Antibody Design Against a MaoC-like Domain-Containing Protein

The target is a bacterial MaoC-like domain-containing protein: MGRYFEEFNTGDVIESPSRVVTAEDIDTFVRLTGDNNRLHTDDAFAQSQGFPRRIAHGALVLSVATGLAWQTGILEDTTRAFRGITDWKFTLPVHPGDAIRIRGTITELKAYPRMKSGAVSIGLTVLNDAGQIVCTGSLNMLMAMRPAV

The starting antibody Fv, numbered sequentially along each chain, is: VH: EVQLVESGGGLVQPGGSLRLSCVASGLTFEYTLMSWVRQAPGKGLEWVSAIIVSSGYTYYSDSVKGRFTISRDSSMNTLYLQMDSLRVEDTAVYFCARVASYEDGLSSDGSNAIAYWGQGTLVTVSS VL: QSVVTQPPSVSAAPGQKVTISCSGGSFGFGFFGVSWYQQLPGTAPKLLIYDNNKRPSGIPDRFSGSKSGTSATLDITGLQTGDEADYYCGTFGGGTYRHVFGGGTKLTVL

Folding the sequences together gives this model.
Amino acid sequence: MGRYFEEFNTGDVIESPSRVVTAEDIDTFVRLTGDNNRLHTDDAFAQSQGFPRRIAHGALVLSVATGLAWQTGILEDTTRAFRGITDWKFTLPVHPGDAIRIRGTITELKAYPRMKSGAVSIGLTVLNDAGQIVCTGSLNMLMAMRPAV
Amino acid sequence: EVQLVESGGGLVQPGGSLRLSCVASGLTFEYTLMSWVRQAPGKGLEWVSAIIVSSGYTYYSDSVKGRFTISRDSSMNTLYLQMDSLRVEDTAVYFCARVASYEDGLSSDGSNAIAYWGQGTLVTVSS
Amino acid sequence: QSVVTQPPSVSAAPGQKVTISCSGGSFGFGFFGVSWYQQLPGTAPKLLIYDNNKRPSGIPDRFSGSKSGTSATLDITGLQTGDEADYYCGTFGGGTYRHVFGGGTKLTVL
């Protein structure tokens, strides 16, 4: 069971396990989304553009980061809505075989008692396995309040 | 306190081999990017190679690719550079370098700074 | 290979300001953060500036950096004789994980 709104405190730190982003993940994302940009599909083209190898889609990295946030356990069965994403910035490429993980910090809390819910903002830092930030941003969640006894 | 201590430099003939070592202490060795950077006498800094310690993925400059092999032993907190088919132009001081990580307190948006440097080990390739 | 250009030397009197430029023609220079390193004679380089304009703990604020497009600068104000050193800029100029350094700038304090 994840956290109810009342169980979040501003400044709480949440960490995920690490997840390898594979060539198969990238190929699957190409098939799923139709984003065939050669930076994602062609190592030789990526090398001609100054990368050591092809790169994961920024949107794939974002999608994996949201999955890692879920894997922390804090969102399980207590999420009412994923309301939005703010200030996402992609700062380093992710290559096939790079692993990523997240560090989340609770930055804002706002209660909506009439809806039996509260808004929770989670500031994410996405880190690769070299300890470098690959992107940052906020997940804006609507979380359930505790059910009445 | 962080320390990077290189060893293994020396005099070698062209076509010869050397193996450099760098022992790291006072830092988390896993989940880092470790590098070798060299400096020929009277010249500037030249990046040689890098390794992502946890995954073992390696990266090489064009000038050394196929001749040098970077590796590590995480149980010993040690970075290696195996240098084969050495040339006179490989003569340099070789520095062990650690790129900033989140755990070093320097990591921020797209950080690629080399936070820590060893004192270097001299490699001389001469007949 | 990417070329990152620095002036080979600069000089100024004690107490004055000096500016060291760093310009690159590569994708990595425009995309990644720029770092600056000080190398005192006979020593290893030391990190002075990271992420274009941030100082590690212990670096005085008379050292400052900036980046605009494919050009970066290091400013040193209140120049001291102990600032005589070689200064290098660096970034992932060869793409992710692949550093490129400028050729270095020798600072002389007259």
């Amino acid at each position: 069971m994840g956290r109810y709104f009342e169980e979040f405190n501003t400044g709480d730190v949440i960490e995920s396990p690490s997840r390898v982003v594979t060539a198969e993940d990238i190929d699957t994302f190409v098939r799923l989304t139709g984003d065939n940009n050669r930076l994602h599909t062609d190592d030789a083209f990526a090398q001609s553009q100054g990368f050591p190898r092809r790169i994961a889609h920024g949107a794939l990295v974002l999608s994996v980061a949201t999955g890692l946030a879920w894997q922390t356990g804090i969102l399980e069965d207590t999420t009412r809505a994923f309301r939005g994403i703010t200030d996402w910035k992609f700062t380093l490429p992710v290559h096939p075989g790079d692993a990523i993980r997240i560090r989340g910090t609770i930055t804002e809390l706002k209660a909506y008692p009439r809806m039996k819910s509260g808004a929770v903002s989670i500031g994410l830092t996405v880190l690769n396995d070299a300890g470098q930030i690959v992107c940052t941003g906020s997940l804006n969640m609507l979380m359930a309040m505790r059910p009445a006894v | 306190e962080v320390q990077l201590v290189e060893s293994g430099g020396g005099l070698v003939q062209p076509g010869g081999s050397l193996r450099l070592s760098c022992v790291a202490s006072g830092l988390t060795f896993e989940y880092t990017l470790m590098s070798w950077v060299r400096q020929a006498p009277g010249k500037g800094l030249e990046w040689v190679s890098a390794i992502i310690v946890s995954s073992g993925y390696t990266y090489y400059s064009d000038s050394v690719k196929g001749r040098f092999t970077i590796s590590r032993d995480s149980s010993m907190n040690t970075l290696y550079l195996q240098m084969d088919s050495l040339r006179v132009e490989d003569t340099a001081v070789y520095f062990c370098a650690r790129v900033a990580s989140y755990e070093d307190g320097l990591s921020s948006d797209g950080s690629n700074a080399i936070a820590y440097w060893g004192q270097g080990t001299l490699v001389t390739v001469s007949s | 290979q990417s070329v990152v250009t620095q002036p080979p030397s600069v000089s100024a009197a004690p107490g004055q300001k000096v500016t060291i430029s760093c310009s690159g023609g590569s994708f990595g220079f425009g995309f990644f953060g720029v770092s600056w390193y000080q190398q005192l004679p006979g020593t290893a380089p030391k990190l002075l500036i990271y992420d274009n304009n941030k100082r590690p703990s212990g670096i005085p604020d008379r050292f400052s950096g900036s980046k605009s497009g494919t050009s970066a600068t290091l400013d040193i104000t209140g120049l001291q004789t102990g600032d005589e050193a070689d200064y290098y800029c660096g970034t992932f100029g060869g793409g992710t994980y692949r550093h490129v350094f400028g050729g270095g700038t020798k600072l002389t304090v007259l």

All structures and binding effects described here are computed predictions, not measurements.

After heavy-chain S55H with light-chain F27W, does predicted binding go down? Yes, it goes down. In the starting design, heavy-chain Ser55 grazes target Asp129, and light-chain Phe27 rests against target Phe51. Both replacements add bulk, which may crowd these sites, but the variant has no reliable pose to show it. The starting design remains the current lead.

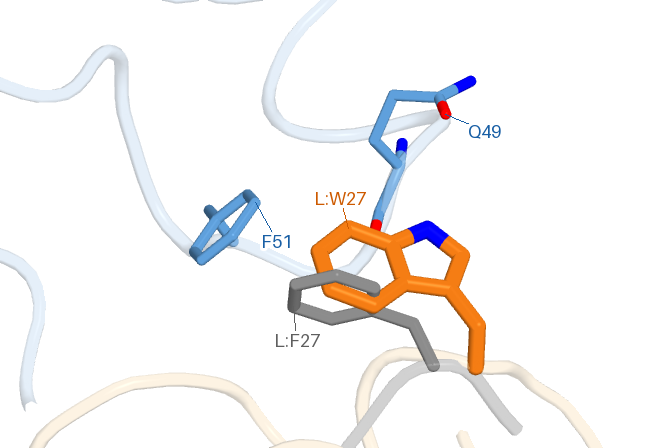
Light-chain F27W is shown near target Gln49 and Phe51, with the old side chain gray, the new one orange and target residues blue. These views use one predicted model apiece and draw its polar contacts as dashes; the text follows the consensus of the predictions, so the two can differ.

What happens to predicted binding with heavy-chain Y57Q/S101Q/G110M and light-chain T96Y? It falls. In the current lead, heavy-chain Tyr57 lies against target Gly97, heavy-chain Ser101 against target Gly131, and light-chain Thr96 against target Pro93. Heavy-chain Gly110 skims target Thr91, Leu92 and Ile133. Removing a ring and enlarging the other residues could spoil a close fit, but the variant's placement is uncertain and no single replacement can be blamed. None is kept.

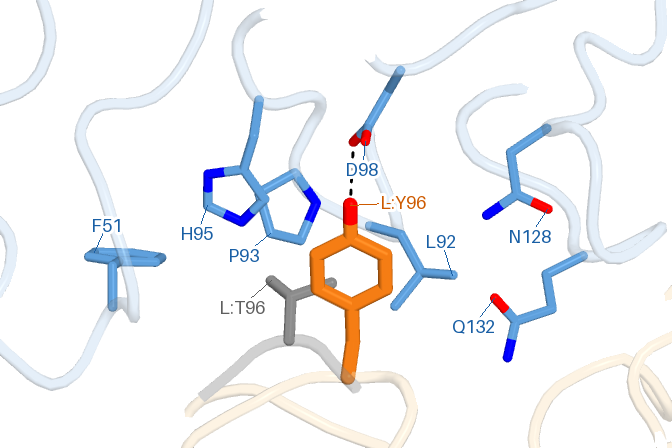
Light-chain T96Y is shown with target residues including Phe51, Leu92, Pro93 and His95.

Is predicted binding up, down or flat after heavy-chain A113P? Up, by a large margin. Neither alanine nor proline makes steady contact with the target here. Elsewhere, heavy-chain Asp109 and Asn112 gain packing against target Ile133 and Gln132, respectively, while heavy-chain Ser101 loses its packing and hydrogen bonds to target Arg103 and Asn128 drop away. Proline restricts the backbone, so it may hold CDR-H3 in a useful shape. This variant becomes the current lead.

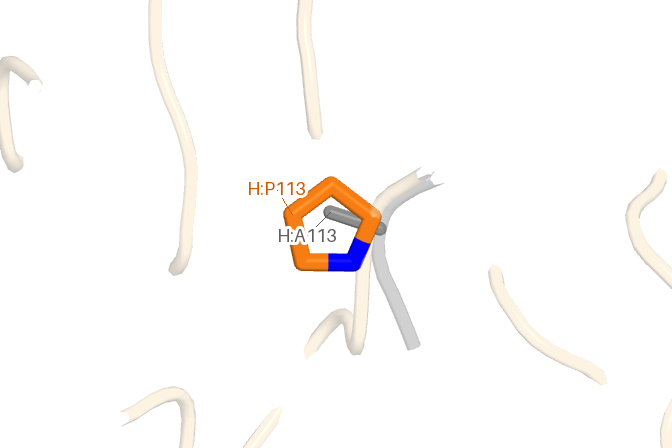
Heavy-chain A113P is shown, with no target residue close enough to draw.

Should heavy-chain Y31K/T58D/S107G with light-chain G95I be considered a predicted gain in binding? Yes, it gains. Heavy-chain Tyr31 makes a backbone hydrogen bond with target Gly131, whereas the positively charged lysine forms a salt bridge with target Asp129. Light-chain Ile95 adds hydrophobic packing against target Phe51, where glycine only brushed nearby residues. Heavy-chain Asp58 comes lightly against target Pro52, and heavy-chain position 107 still just reaches target Ile133.

The pose also shifts. Heavy-chain Leu33 now meets target Gln132, heavy-chain Ser55 hydrogen-bonds to target Asp98, and heavy-chain Tyr57 meets target Pro52, while heavy-chain Ile52 and Ser54 lose contacts around target Asp129. The credit belongs to the whole set, which enters the current lead.

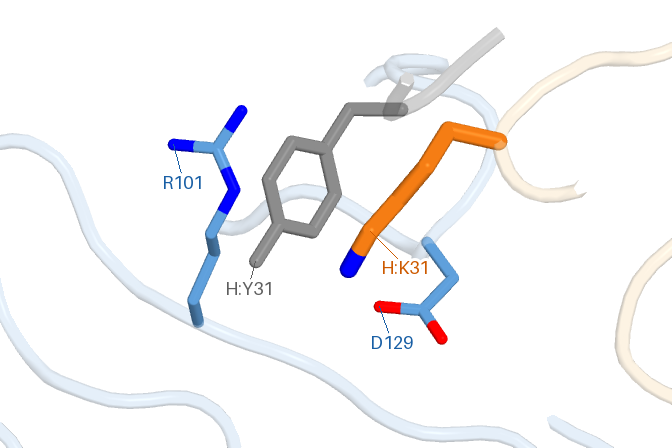
Heavy-chain Y31K is shown with target Arg101 and Asp129.

Is heavy-chain Y102Q with light-chain Y97W predicted to bind more strongly? No, it appears to bind far more weakly. In the current lead, heavy-chain Tyr102 lies across target Arg103, Thr125, Leu127 and Ile133, with hydrogen bonds to target Arg103 and, backbone to backbone, Gly131. Light-chain Tyr97 covers target Leu92, Pro93 and His95 and hydrogen-bonds to target Asn128 and the Pro93 backbone. Glutamine lacks the ring and tryptophan lacks the hydroxyl, so either could matter. The variant has no dependable pose and is dropped.

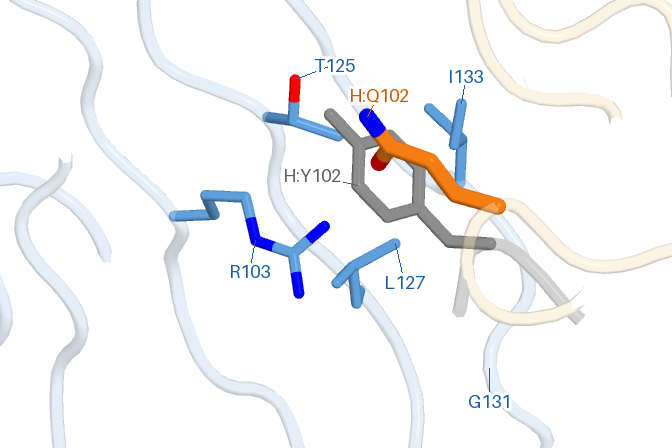
Heavy-chain Y102Q is shown with target Arg103, Thr125, Leu127, Gly131 and Ile133.

After heavy-chain Y59Q, does predicted binding go down? Yes, sharply. Heavy-chain Tyr59, in CDR-H2, sits against target Pro52 and His95 and hydrogen-bonds to the histidine. Glutamine can form hydrogen bonds but offers no aromatic face to those rings, which may be why the variant cannot be placed with confidence. This lone replacement shows that the position matters, and tyrosine stays.

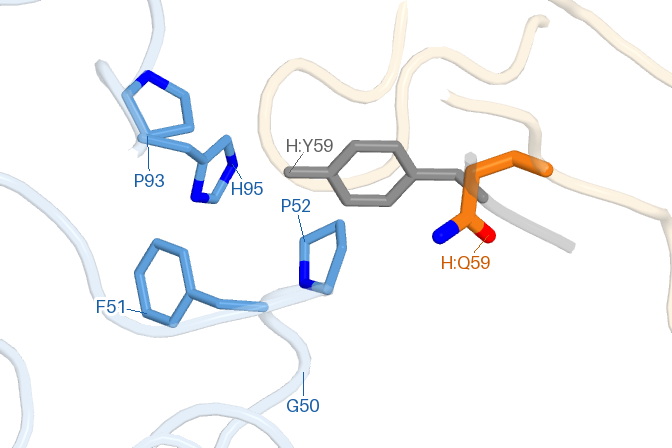
Heavy-chain Y59Q is shown with target residues including Pro52 and His95.

What happens to predicted binding with heavy-chain L33F and light-chain F92H? It drops steeply. The new side chains keep the old partners, target Gln132 for heavy-chain position 33 and target Leu92 for light-chain position 92. However, heavy-chain Ser55 loses its hydrogen bond to target Asp98, and heavy-chain Tyr57 and light-chain Ile95 lose packing against target Pro96 and Phe51, respectively. The larger phenylalanine or the more polar histidine may disturb the wider fit. Neither is kept.

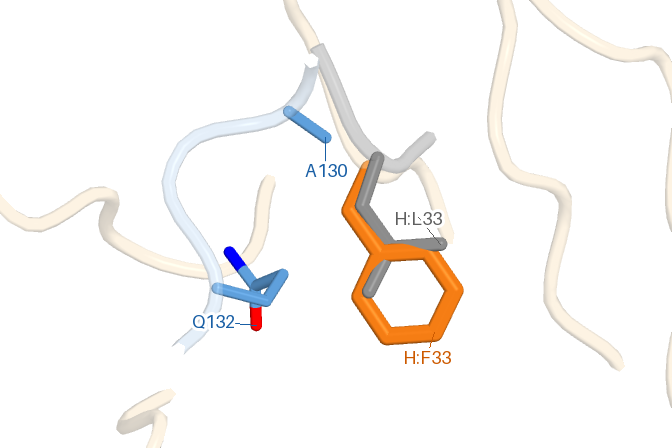
Heavy-chain L33F is shown with target Ala130 and Gln132.

Is predicted binding up, down or flat after heavy-chain T32S/S101T? Far down. Heavy-chain position 32 loses a methyl group and still grazes target Ala130, now along with Asp129. Heavy-chain position 101 gains a methyl group and still rests on target Gly131. These nearly unchanged contacts do not explain the loss, and the current lead stands.

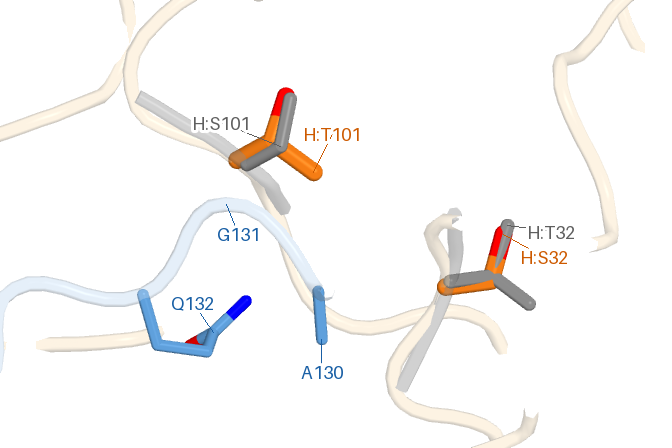
Heavy-chain T32S/S101T is shown with target Ala130, Gly131 and Gln132.

Should heavy-chain Y59L/Y102H/G110L with light-chain F32L be considered a predicted gain in binding? No, it loses heavily. The set removes heavy-chain Tyr59 and Tyr102, both of which pack and hydrogen-bond. It also enlarges heavy-chain Gly110 beside target Ile133 and takes the light-chain Phe32 ring off target Thr91. Losing the tyrosines is a plausible cause, though no trustworthy pose emerges to check this. The set is discarded.

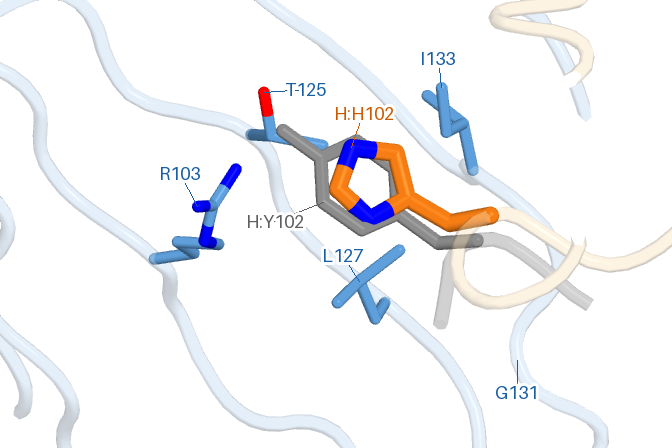
Heavy-chain Y102H is shown with target Arg103, Thr125, Leu127, Gly131 and Ile133.

Is heavy-chain S54G/Y59A/V99Y/S108W predicted to bind more strongly? No, it appears much weaker. Heavy-chain Ser54, Val99 and Ser108 make only glancing contact with target Asp129, Gln132 and Ile133, respectively. Large rings at positions 99 and 108 may not fit, and alanine at 59 is too short to cover target Pro52 and His95 as tyrosine does. The pose is unresolved, so these remain inferences. The current lead is unchanged.

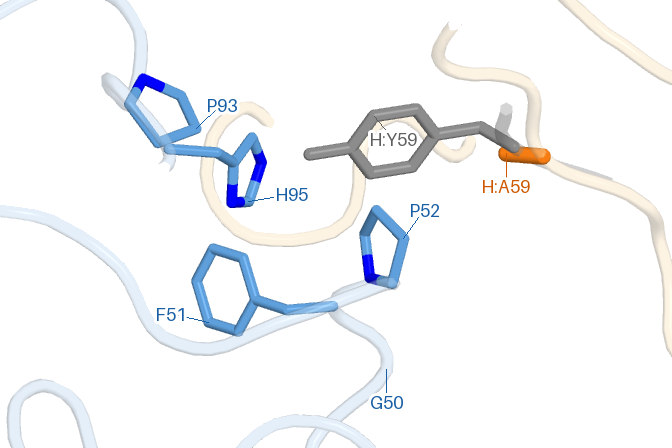
Heavy-chain Y59A is shown with target residues including Pro52 and His95.

After heavy-chain L33F alone, does predicted binding go down? Yes, greatly. Phenylalanine meets target Gln132 as leucine does, but CDR-H2 loosens: heavy-chain Ser55 and Tyr59 lose their hydrogen bonds to target Asp98 and His95, and heavy-chain Tyr57 leaves target Pro52. The ring may be too bulky to let its neighbours settle. It is enough to cause a large loss without light-chain F92H, whose own effect remains unknown. Leucine stays.

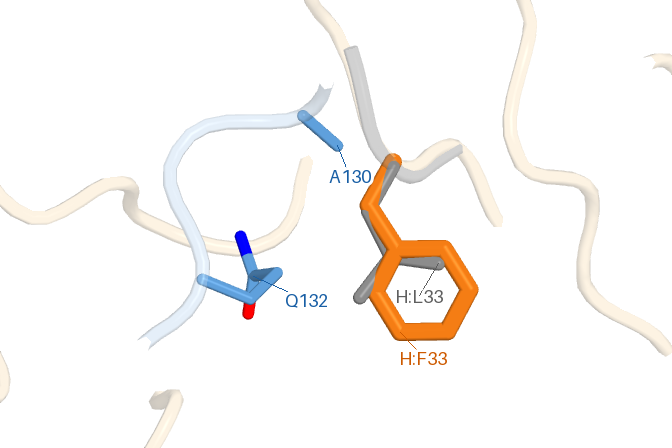
Heavy-chain L33F is shown beside target Ala130 and Gln132.

What happens to predicted binding with heavy-chain E103D and light-chain Y97L? It falls a long way. Heavy-chain Glu103 forms a salt bridge with target Arg101, and aspartate keeps the charge but has less reach. Leucine cannot supply the hydrogen bonds that light-chain Tyr97 makes to target Pro93 and Asn128. Either change could be responsible, and the model gives no firm pose. Both are set aside.

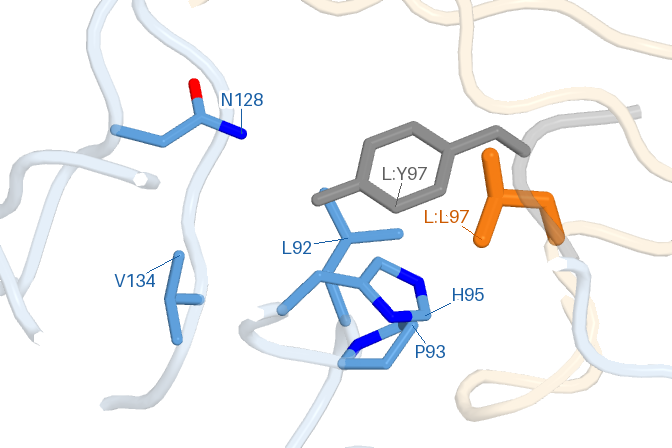
Light-chain Y97L is shown with target Leu92, Pro93, His95, Asn128 and Val134.

Is predicted binding up, down or flat after heavy-chain T32S with light-chain F32Q? Up. Heavy-chain Ser32 skims target Ala130 as threonine did, and light-chain Gln32 only brushes target Thr91, where phenylalanine packed. Heavy-chain Ser54 gains a hydrogen bond to target Asp129, while light-chain Ile95 loses its packing against target Phe51. The new bond may help, but the contacts give no clear explanation, and neither replacement can be credited alone. Both join the current lead.

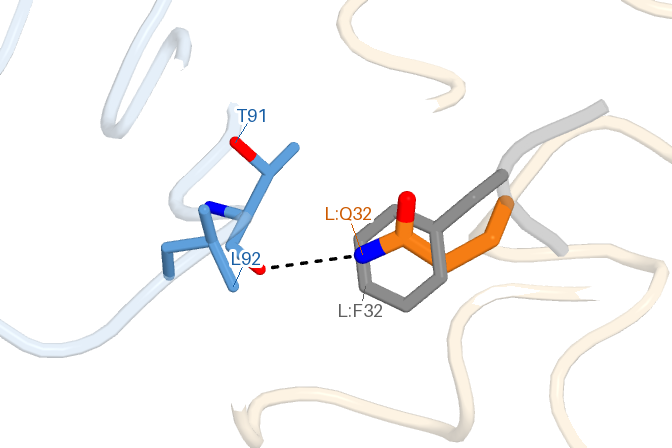
Light-chain F32Q is shown with target Thr91 and Leu92.

Should heavy-chain S54N/Y59T/S101N/E103Y be considered a predicted gain in binding? No, it loses a great deal. Heavy-chain Asn54 keeps the hydrogen bond to target Asp129 and adds packing, and heavy-chain Asn101 adds a hydrogen bond to the target Ala130 backbone. Heavy-chain Tyr103 trades the salt bridge with target Arg101 for a hydrogen bond and meets target Leu127. Heavy-chain Thr59, however, only grazes target Pro52, giving up the tyrosine's hold on target Phe51 and His95.

Although light-chain Ile95 regains target Phe51, heavy-chain Tyr57 leaves target Pro96 and light-chain Tyr97 leaves target His95. The added contacts apparently cannot offset these losses, and the set is not kept.

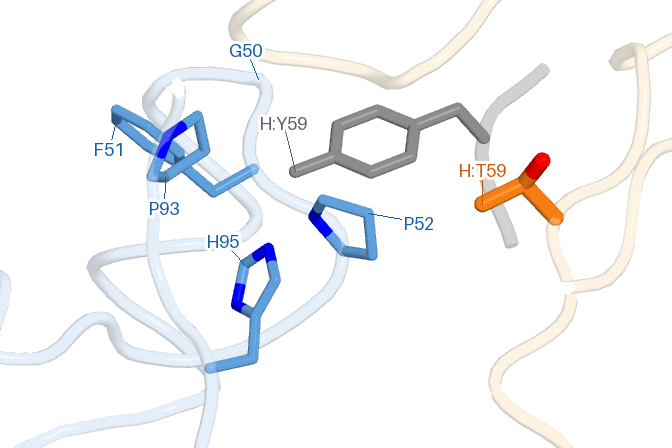
Heavy-chain Y59T is shown with target residues including Phe51, Pro52 and His95.

Is heavy-chain S101T predicted to bind more strongly? No, it appears to bind more weakly. Threonine rests on target Gly131 as serine does, but heavy-chain Ser54 loses its hydrogen bond to target Asp129. The extra methyl group may crowd this target loop, which would also fit the earlier loss with heavy-chain T32S/S101T. Serine stays.

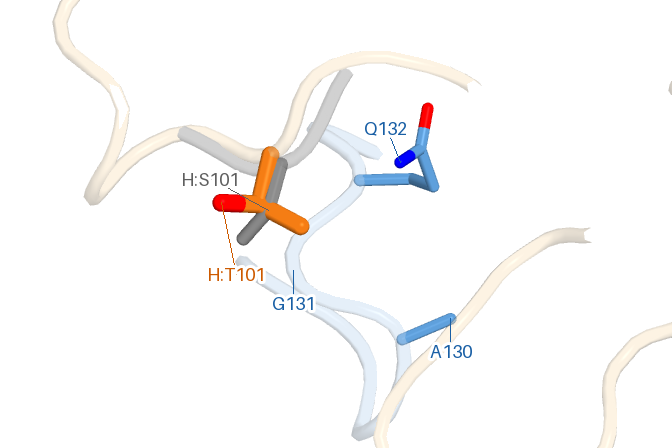
Heavy-chain S101T is shown with target Ala130, Gly131 and Gln132.

The best design overall carries heavy-chain Y31K/T32S/T58D/S107G/A113P and light-chain F32Q/G95I. It has a confidently modelled interface and is predicted to bind far better than the starting design.

Its sequence is: VH: EVQLVESGGGLVQPGGSLRLSCVASGLTFEKSLMSWVRQAPGKGLEWVSAIIVSSGYDYYSDSVKGRFTISRDSSMNTLYLQMDSLRVEDTAVYFCARVASYEDGLGSDGSNPIAYWGQGTLVTVSS VL: QSVVTQPPSVSAAPGQKVTISCSGGSFGFGFQGVSWYQQLPGTAPKLLIYDNNKRPSGIPDRFSGSKSGTSATLDITGLQTGDEADYYCGTFGGITYRHVFGGGTKLTVL

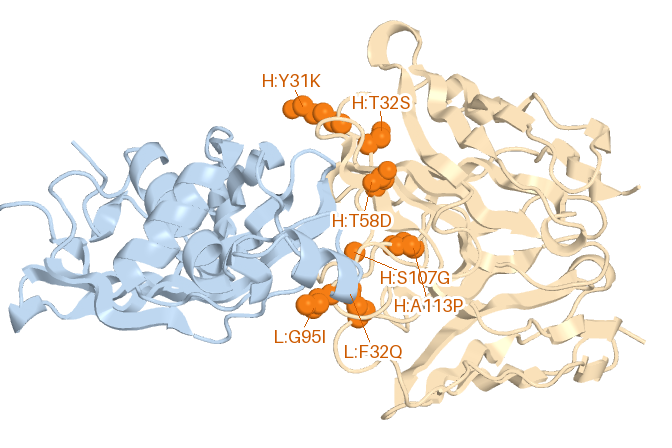
The final complex is shown with the target pale blue, the binder pale orange and side chains that differ from the start as orange spheres.

Against this target, the predictions favor tyrosines that both pack and hydrogen-bond. Heavy-chain Tyr57 and Tyr59 and light-chain Tyr97 cover the target loops around Pro52 and His95, while heavy-chain Tyr102 spans target Arg103, Thr125, Leu127 and Ile133. Every variant that replaces one of them fares worse, although only heavy-chain Tyr59 is tested alone.

Around these rings, the favored design has heavy-chain Glu103 opposite target Arg101, heavy-chain Ser54 and Ser55 bonding to target Asp129 and Asp98, and hydrophobic light-chain Phe92 against target Leu92. Proline at heavy-chain position 113 gives a large predicted gain without steady target contact. The predictions argue against added bulk beside target Gly131 and Gln132, so keep a small serine at heavy-chain position 101 and leucine rather than phenylalanine at heavy-chain position 33.